# Side-chain replacements in a minibinder against a KEOPS Pcc1-like subunit

The target was the Pcc1-like subunit of the archaeal KEOPS complex.

Target sequence: MLTPKKSEPVSLVLRVKHAKAEALAAAMITEANVTRDGEIVTISENSETFVDMRARWNSVLRGISAADEALNSIQQ

Starting minibinder sequence: SNLVVEVIIFKTDLSSYDPEIRKAMEKPVKLFIELSKEVVEKTKKAKSASEMLRIFMFFSVLFDAMAKLESGEPGAEEKAEKIFEEFKKYLESL

Computed backbone of the complex, before any changes:
Amino acid sequence: MLTPKKSEPVSLVLRVKHAKAEALAAAMITEANVTRDGEIVTISENSETFVDMRARWNSVLRGISAADEALNSIQQ
Amino acid sequence: SNLVVEVIIFKTDLSSYDPEIRKAMEKPVKLFIELSKEVVEKTKKAKSASEMLRIFMFFSVLFDAMAKLESGEPGAEEKAEKIFEEFKKYLESL
């Protein structure tokens, strides 16, 4: 079932590097499809429409902003 | 901040859209992809997470323009052209 029949023509992959990638990925798991390999966090989204992708992008931005801000506040 | 954007990969399969919507979206999608590559380069030069997120917030306006094109909203092509040009000027100013 990895070859879905529904069309999801809009695809976005965002790769970010963060010194605290494990914590960043954990903070973002509720906002997006997230995987981590070392210091690299990969965020992947697929959608049927640009309206949906706009919403997903905005959610990702909020998640990254909140997570980065929180991680900076505890780093010392 | 230790946040560095390494890549943004945007892809869309226009063949799944109605023909009239697909025709309206062809040029804007090409511009969107080109600008997303410039976004990556500019975010690598960002001196703070705030600066990077500001670039991303303005980049999100392009998604809104694409959503209007996708919906077939009258005047969307002209609005998208203006928005993409303003974003390009913004990136050049960084």
């Amino acid at each position: 079932m990895l070859t879905p029949k529904k069309s999801e023509p809009v695809s976005l992959v965002l790769r970010v590097k963060h010194a605290k990638a494990e914590a960043l990925a954990a903070a973002m798991i509720t906002e997006a499809n997230v995987t981590r390999d070392g210091e690299i966090v990969t965020i992947s989204e697929n959608s049927e429409t640009f309206v949906d992708m706009r919403a997903r992008w905005n959610s990702v931005l909020r998640g990254i902003s909140a997570a980065d801000e929180a991680l900076n506040s505890i780093q010392q | 901040s230790n946040l560095v954007v390494e890549v943004i990969i945007f892809k869309t399969d226009l063949s799944s859209y109605d023909p009239e919507i697909r025709k309206a979206m062809e040029k804007p999608v090409k511009l969107f992809i080109e600008l997303s590559k410039e976004v990556v380069e500019k975010t690598k030069k960002a001196k703070s997470a705030s600066e990077m997120l500001r670039i991303f917030m303005f980049f999100s306006v392009l998604f809104d323009a694409m959503a209007k094109l996708e919906s077939g909203e009258p005047g969307a092509e002209e609005k998208a052209e203006k928005i993409f040009e303003e974003f390009k000027k913004y990136l050049e100013s960084l």

All structures, and every verdict on how a change affected binding, were computed rather than measured.

## M57I

The M57I variant was set against the starting design, and its predicted binding was indistinguishable. In the binder's second helix, methionine and isoleucine alike only grazed target L61, so the exchange probably had little to act on. M57 was kept.

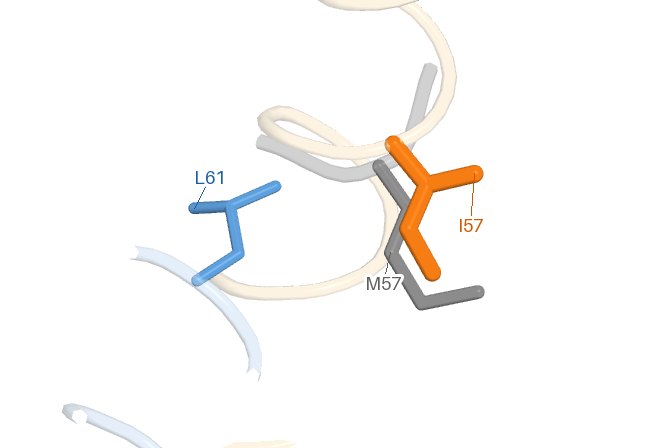
M57I beside target L61, with the old side chain in gray, the new one in orange and the target in blue. Throughout, dashed lines are the polar contacts of just the one model drawn; the description keeps to bonds found in a majority of the models.

## V7E

V7E was expected to improve binding. V7, on the binder's first strand, shared a backbone hydrogen bond with target R15 and rested against it. Glutamate preserved both interactions and added a salt bridge to the arginine, a plausible source of the gain. Elsewhere, binder L3 reached target I64, while binder F56 lost its backbone hydrogen bond to target W57. V7E was carried forward.

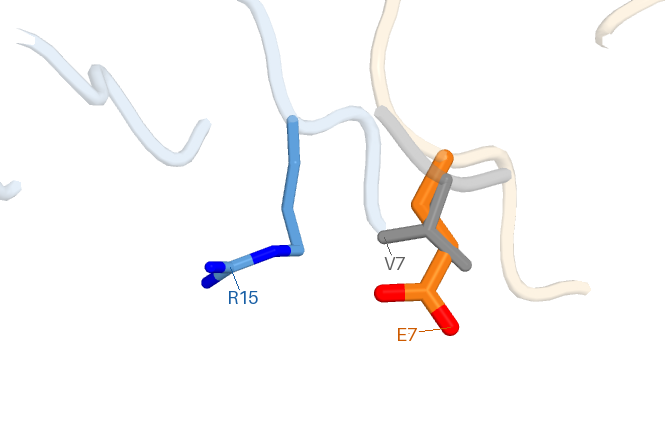
V7E with target R15.

## L3A

L3A likely made binding neither tighter nor looser than in the best design so far. Early in the first strand, leucine lay against target V16, H18, I64 and D68. Alanine kept only D68, to which its backbone formed a hydrogen bond. That bond and gains elsewhere, including the restored bond from binder F56 to target W57, may have offset the lost hydrophobic contact. L3 stayed.

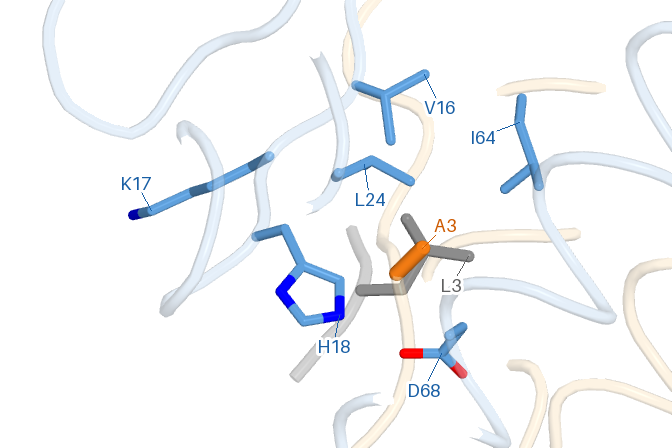
L3A among target V16, H18, I64 and D68.

## K11Y

The binder with K11Y matched the best design so far in predicted binding. Both residues paired with target S11 through the strand's backbone, an interaction that needs no particular side chain. Lysine was retained.

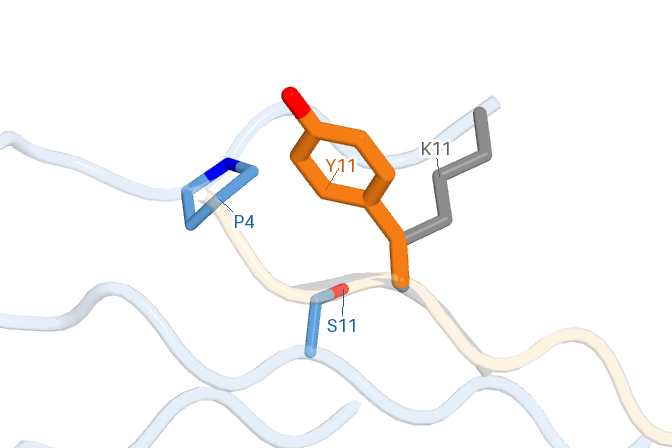
K11Y near target P4 and S11.

## D13N and Y17R

Set against the best design so far, the variant with D13N and Y17R showed equivalent modelled binding. Both positions lay in a binder loop. Asparagine kept the backbone hydrogen bond to target P9 but no longer nestled against the proline. Binder Y17 had skimmed target P9, V10, E48 and F50, whereas arginine hydrogen-bonded to the backbone of E48. The loss and gain may have cancelled, and neither replacement was adopted.

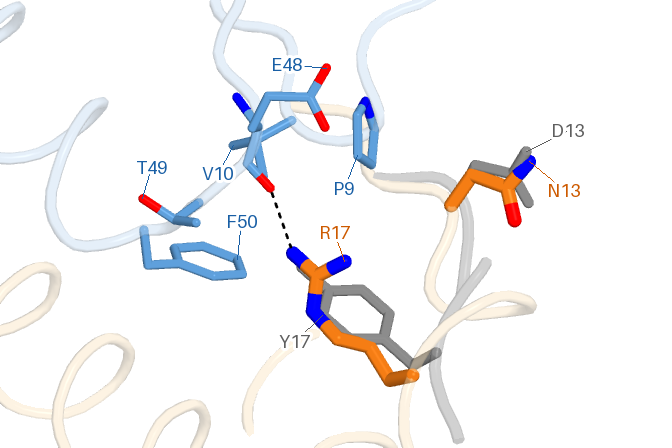
D13N and Y17R with target P9, V10, E48, T49 and F50.

## K27E

K27E was expected to leave binding as it was. Neither residue at this position in the binder's first helix made lasting contact with the target, which probably explains why reversing the charge mattered so little. K27 remained.

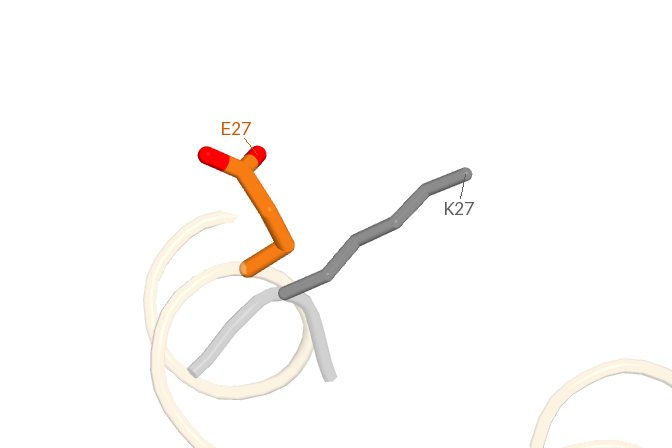
K27E, with no target residue near enough to be drawn.

## T12I and A67G

T12I and A67G together likely made a tighter binder than the best design so far. On the first strand, isoleucine lay against target F50, as threonine had. On the second helix, alanine had pressed against target F50 and V51, which glycine hardly reached. Neighbouring contacts also shifted: binder I8 and F10 gained target W57, F10 left target F50, and binder F32 met it.

A fully nonpolar residue at position 12 may have suited the aromatic ring, and removing a methyl group at 67 may have let the interface settle differently. Neither replacement could be credited alone, and both were carried forward.

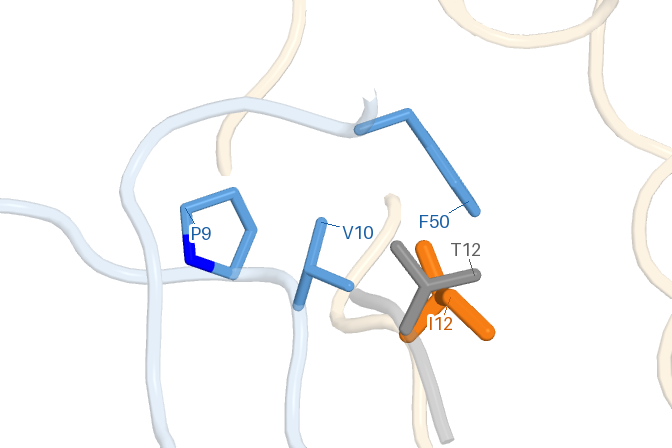
T12I beside target P9, V10 and F50.

## I12T and F63L

The binder with I12T and F63L was predicted to underperform the best design so far. The restored threonine still touched target F50. Binder F63, in the second helix, had spanned target F50, M53, R54 and W57, but leucine fell short of F50. Binder I8 and F10 also lost target W57, and F10 returned to target F50.

Both replacements reduced the nonpolar surface offered to F50, so either could have contributed. I12 and F63 were kept.

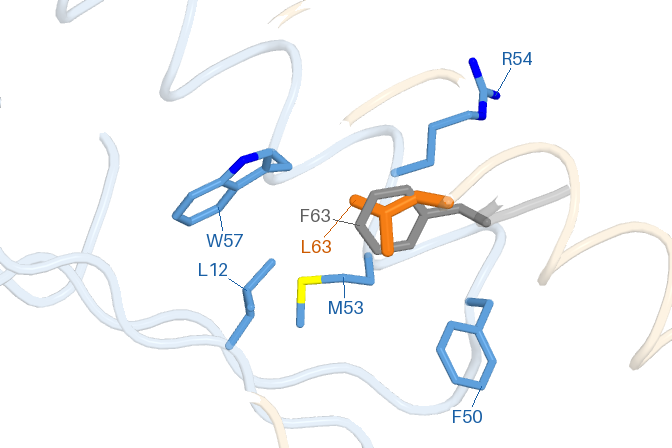
F63L among target L12, F50, M53, R54 and W57.

## F56D and E70Y

The variant with F56D and E70Y was compared with the best design so far, and its computed binding was about the same. Both positions sat in the second helix. Aspartate at 56 stayed against target L61 but gave up phenylalanine's packing and backbone hydrogen bond with target W57. Tyrosine at 70 still touched target F50, without glutamate's hydrogen bond to that residue's backbone or its contact with target T49.

New packing, of binder M52 against target L61 and I64 and of binder F10 against target M53, may have compensated. Neither replacement was retained.

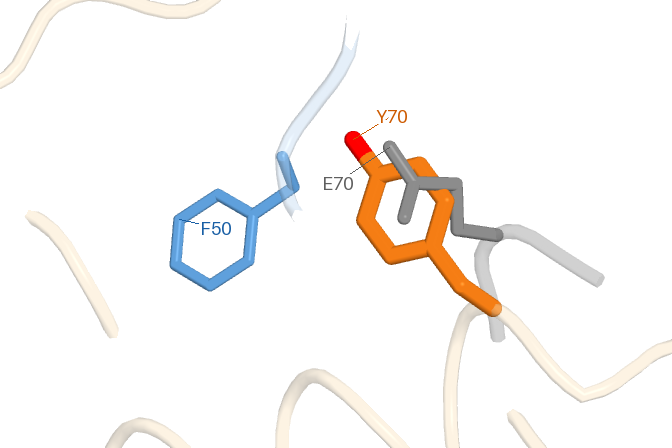
E70Y beside target F50, with the old binder superimposed on the new pose.

## L3R

L3R likely made the binder looser than the best design so far. Arginine at this strand position formed a salt bridge with target D68 and still touched H18, but lost leucine's contacts with target V16 and I64. The adjacent binder N2 also lost its contact with target H18 and its hydrogen bond to target N72.

Alanine had shed the same hydrophobic contacts without penalty, so the cost more plausibly came from fitting in a long, charged side chain and disturbing its neighbour. Leucine stayed.

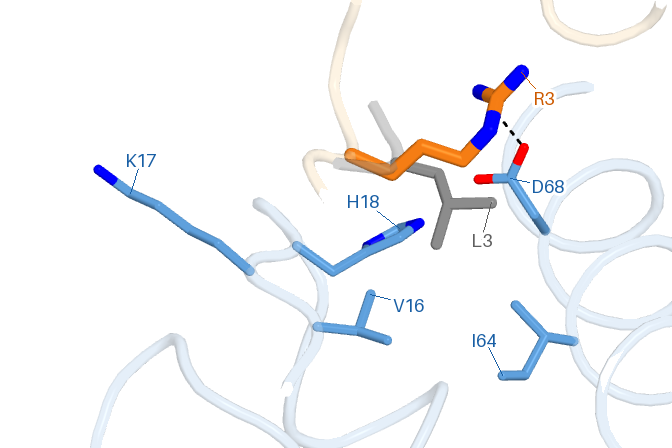
L3R among target V16, K17, H18, I64 and D68.

## M66W

The binder with M66W fell far below the best design so far in predicted binding. Methionine and tryptophan both met target F50 from the second helix, but the surroundings changed. Binder I8 lost target L14 and W57, and binder L3 lost target D68, while new contacts included a hydrogen bond from binder S60 to target N58.

The bulky, rigid indole may have displaced packing that flexible methionine allowed, although the contacts did not fully explain so large a drop. M66 was kept.

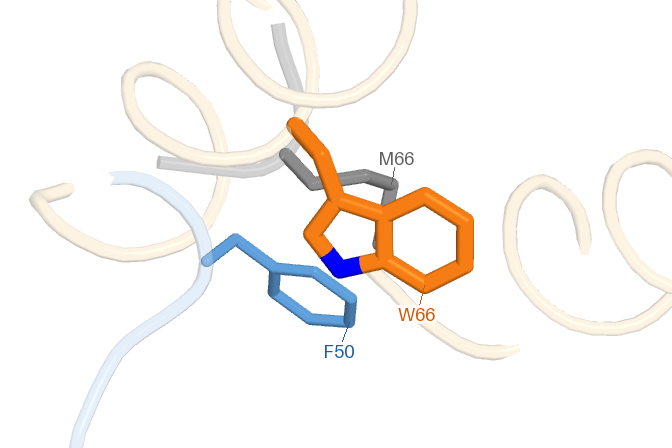
M66W with target F50.

## E6R and F10S

Against the best design so far, the variant with E6R and F10S had inferior modelled binding. Both positions lay on the first strand. Arginine kept glutamate's backbone hydrogen bond to target R15 and its packing with R15 and K17. It also reached target I40, but brought a positive charge close to K17. Binder F10 had lain against target L12 and W57, whereas serine merely brushed target S11 and L12.

Charge repulsion, lost hydrophobic packing or both could have been responsible. Neither replacement was adopted.

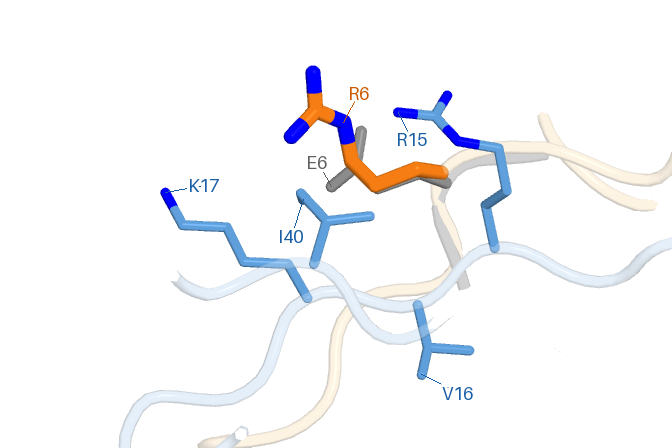
E6R near target R15, V16, K17 and I40.

## V4Q

V4Q was expected to leave binding unchanged. Valine and glutamine made the same backbone hydrogen bond with target K17, suggesting that this strand position, like position 11, contributed through its main chain. V4 remained.

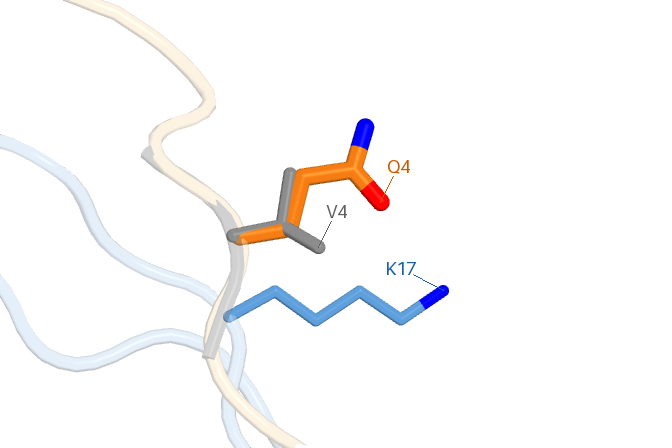
V4Q beside target K17.

## V5M

V5M likely neither tightened nor loosened binding relative to the best design so far. From the first strand, valine had scarcely reached target L14, R15 and V16. The longer methionine settled against L14 and V16, yet the added contact brought no evident benefit. Valine was retained.

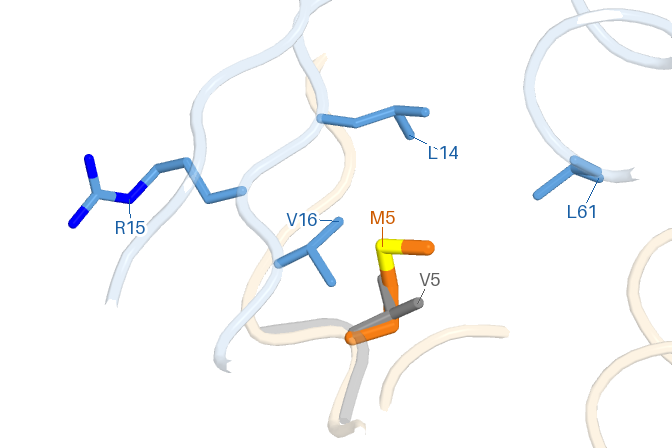
V5M with target L14, R15, V16 and L61.

## S60D

The binder with S60D equalled the best design so far in computed binding. Serine, in the second helix, had only light contact with target R54, W57 and N58. Aspartate lay against R54, formed a salt bridge with it and hydrogen-bonded to N58. However, binder D64 lost its packing against R54, so the two carboxylates may have competed for one arginine. S60 stayed.

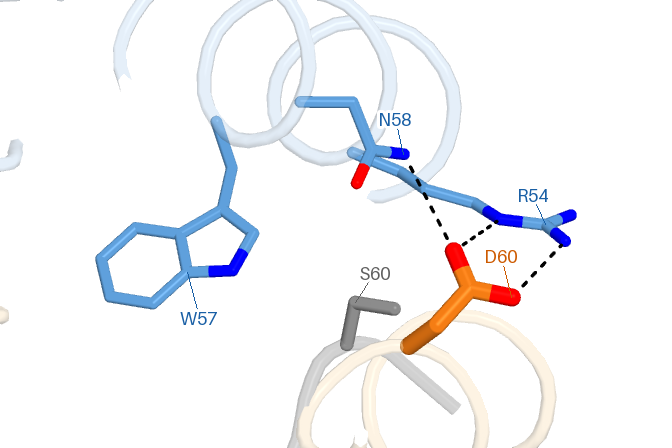
S60D near target R54, W57 and N58.

## F56L

The F56L variant was set against the best design so far, and its predicted binding was superior. Leucine preserved this second-helix position's packing against target W57 and L61, along with the backbone hydrogen bond to W57. Binder M57 closed in on target L61 and binder E6 reached target I40, while binder I8 lost target L14.

The unchanged contacts at position 56 did not explain the gain, though a smaller hydrophobic side chain may have let the helix sit more snugly. F56L was carried forward.

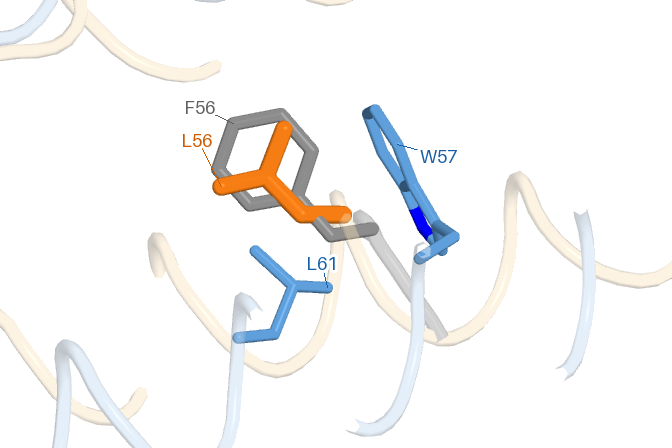
F56L beside target W57 and L61.

## The design with V7E, T12I, F56L and A67G

The best design overall combined V7E, T12I, F56L and A67G. It was predicted to bind far better than the starting design, and its interface was modelled with confidence.

Final sequence: SNLVVEEIIFKIDLSSYDPEIRKAMEKPVKLFIELSKEVVEKTKKAKSASEMLRILMFFSVLFDAMGKLESGEPGAEEKAEKIFEEFKKYLESL

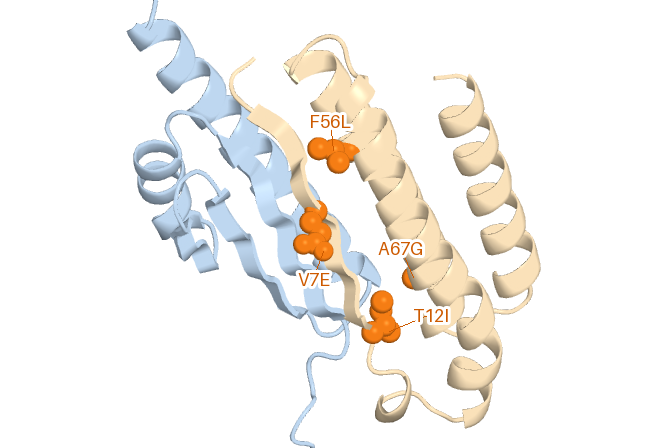
The whole final complex, with the target in pale blue, the binder in pale orange and the side chains that differ from the start as orange spheres.

## What this target wants from a binder

The predictions favored a binder strand paired, backbone to backbone, with target S11, V13, R15 and K17. Acidic side chains suited the basic part of this edge: binder E7 formed a salt bridge with target R15, and E6 lay against target R15 and K17. Binder positions 4, 5 and 11 tolerated the replacements tried.

They also favored well-fitted hydrophobic side chains along the target helix. Binder I12, M25, F32, F63 and M66 surrounded target F50, with glycine at 67 favored in combination with I12. Binder I8, F10, L56, F59 and F63 covered target W57, and leucine was preferred to phenylalanine at 56. Binder D64 supplied a counter-charge for target R54, and another aspartate at 60 added nothing.

The changes to avoid were tryptophan at binder position 66 above all, then arginine at 3 and the pairs E6R with F10S and I12T with F63L. An extra contact or salt bridge did not by itself ensure tighter predicted binding, particularly when neighbouring interactions were lost in exchange.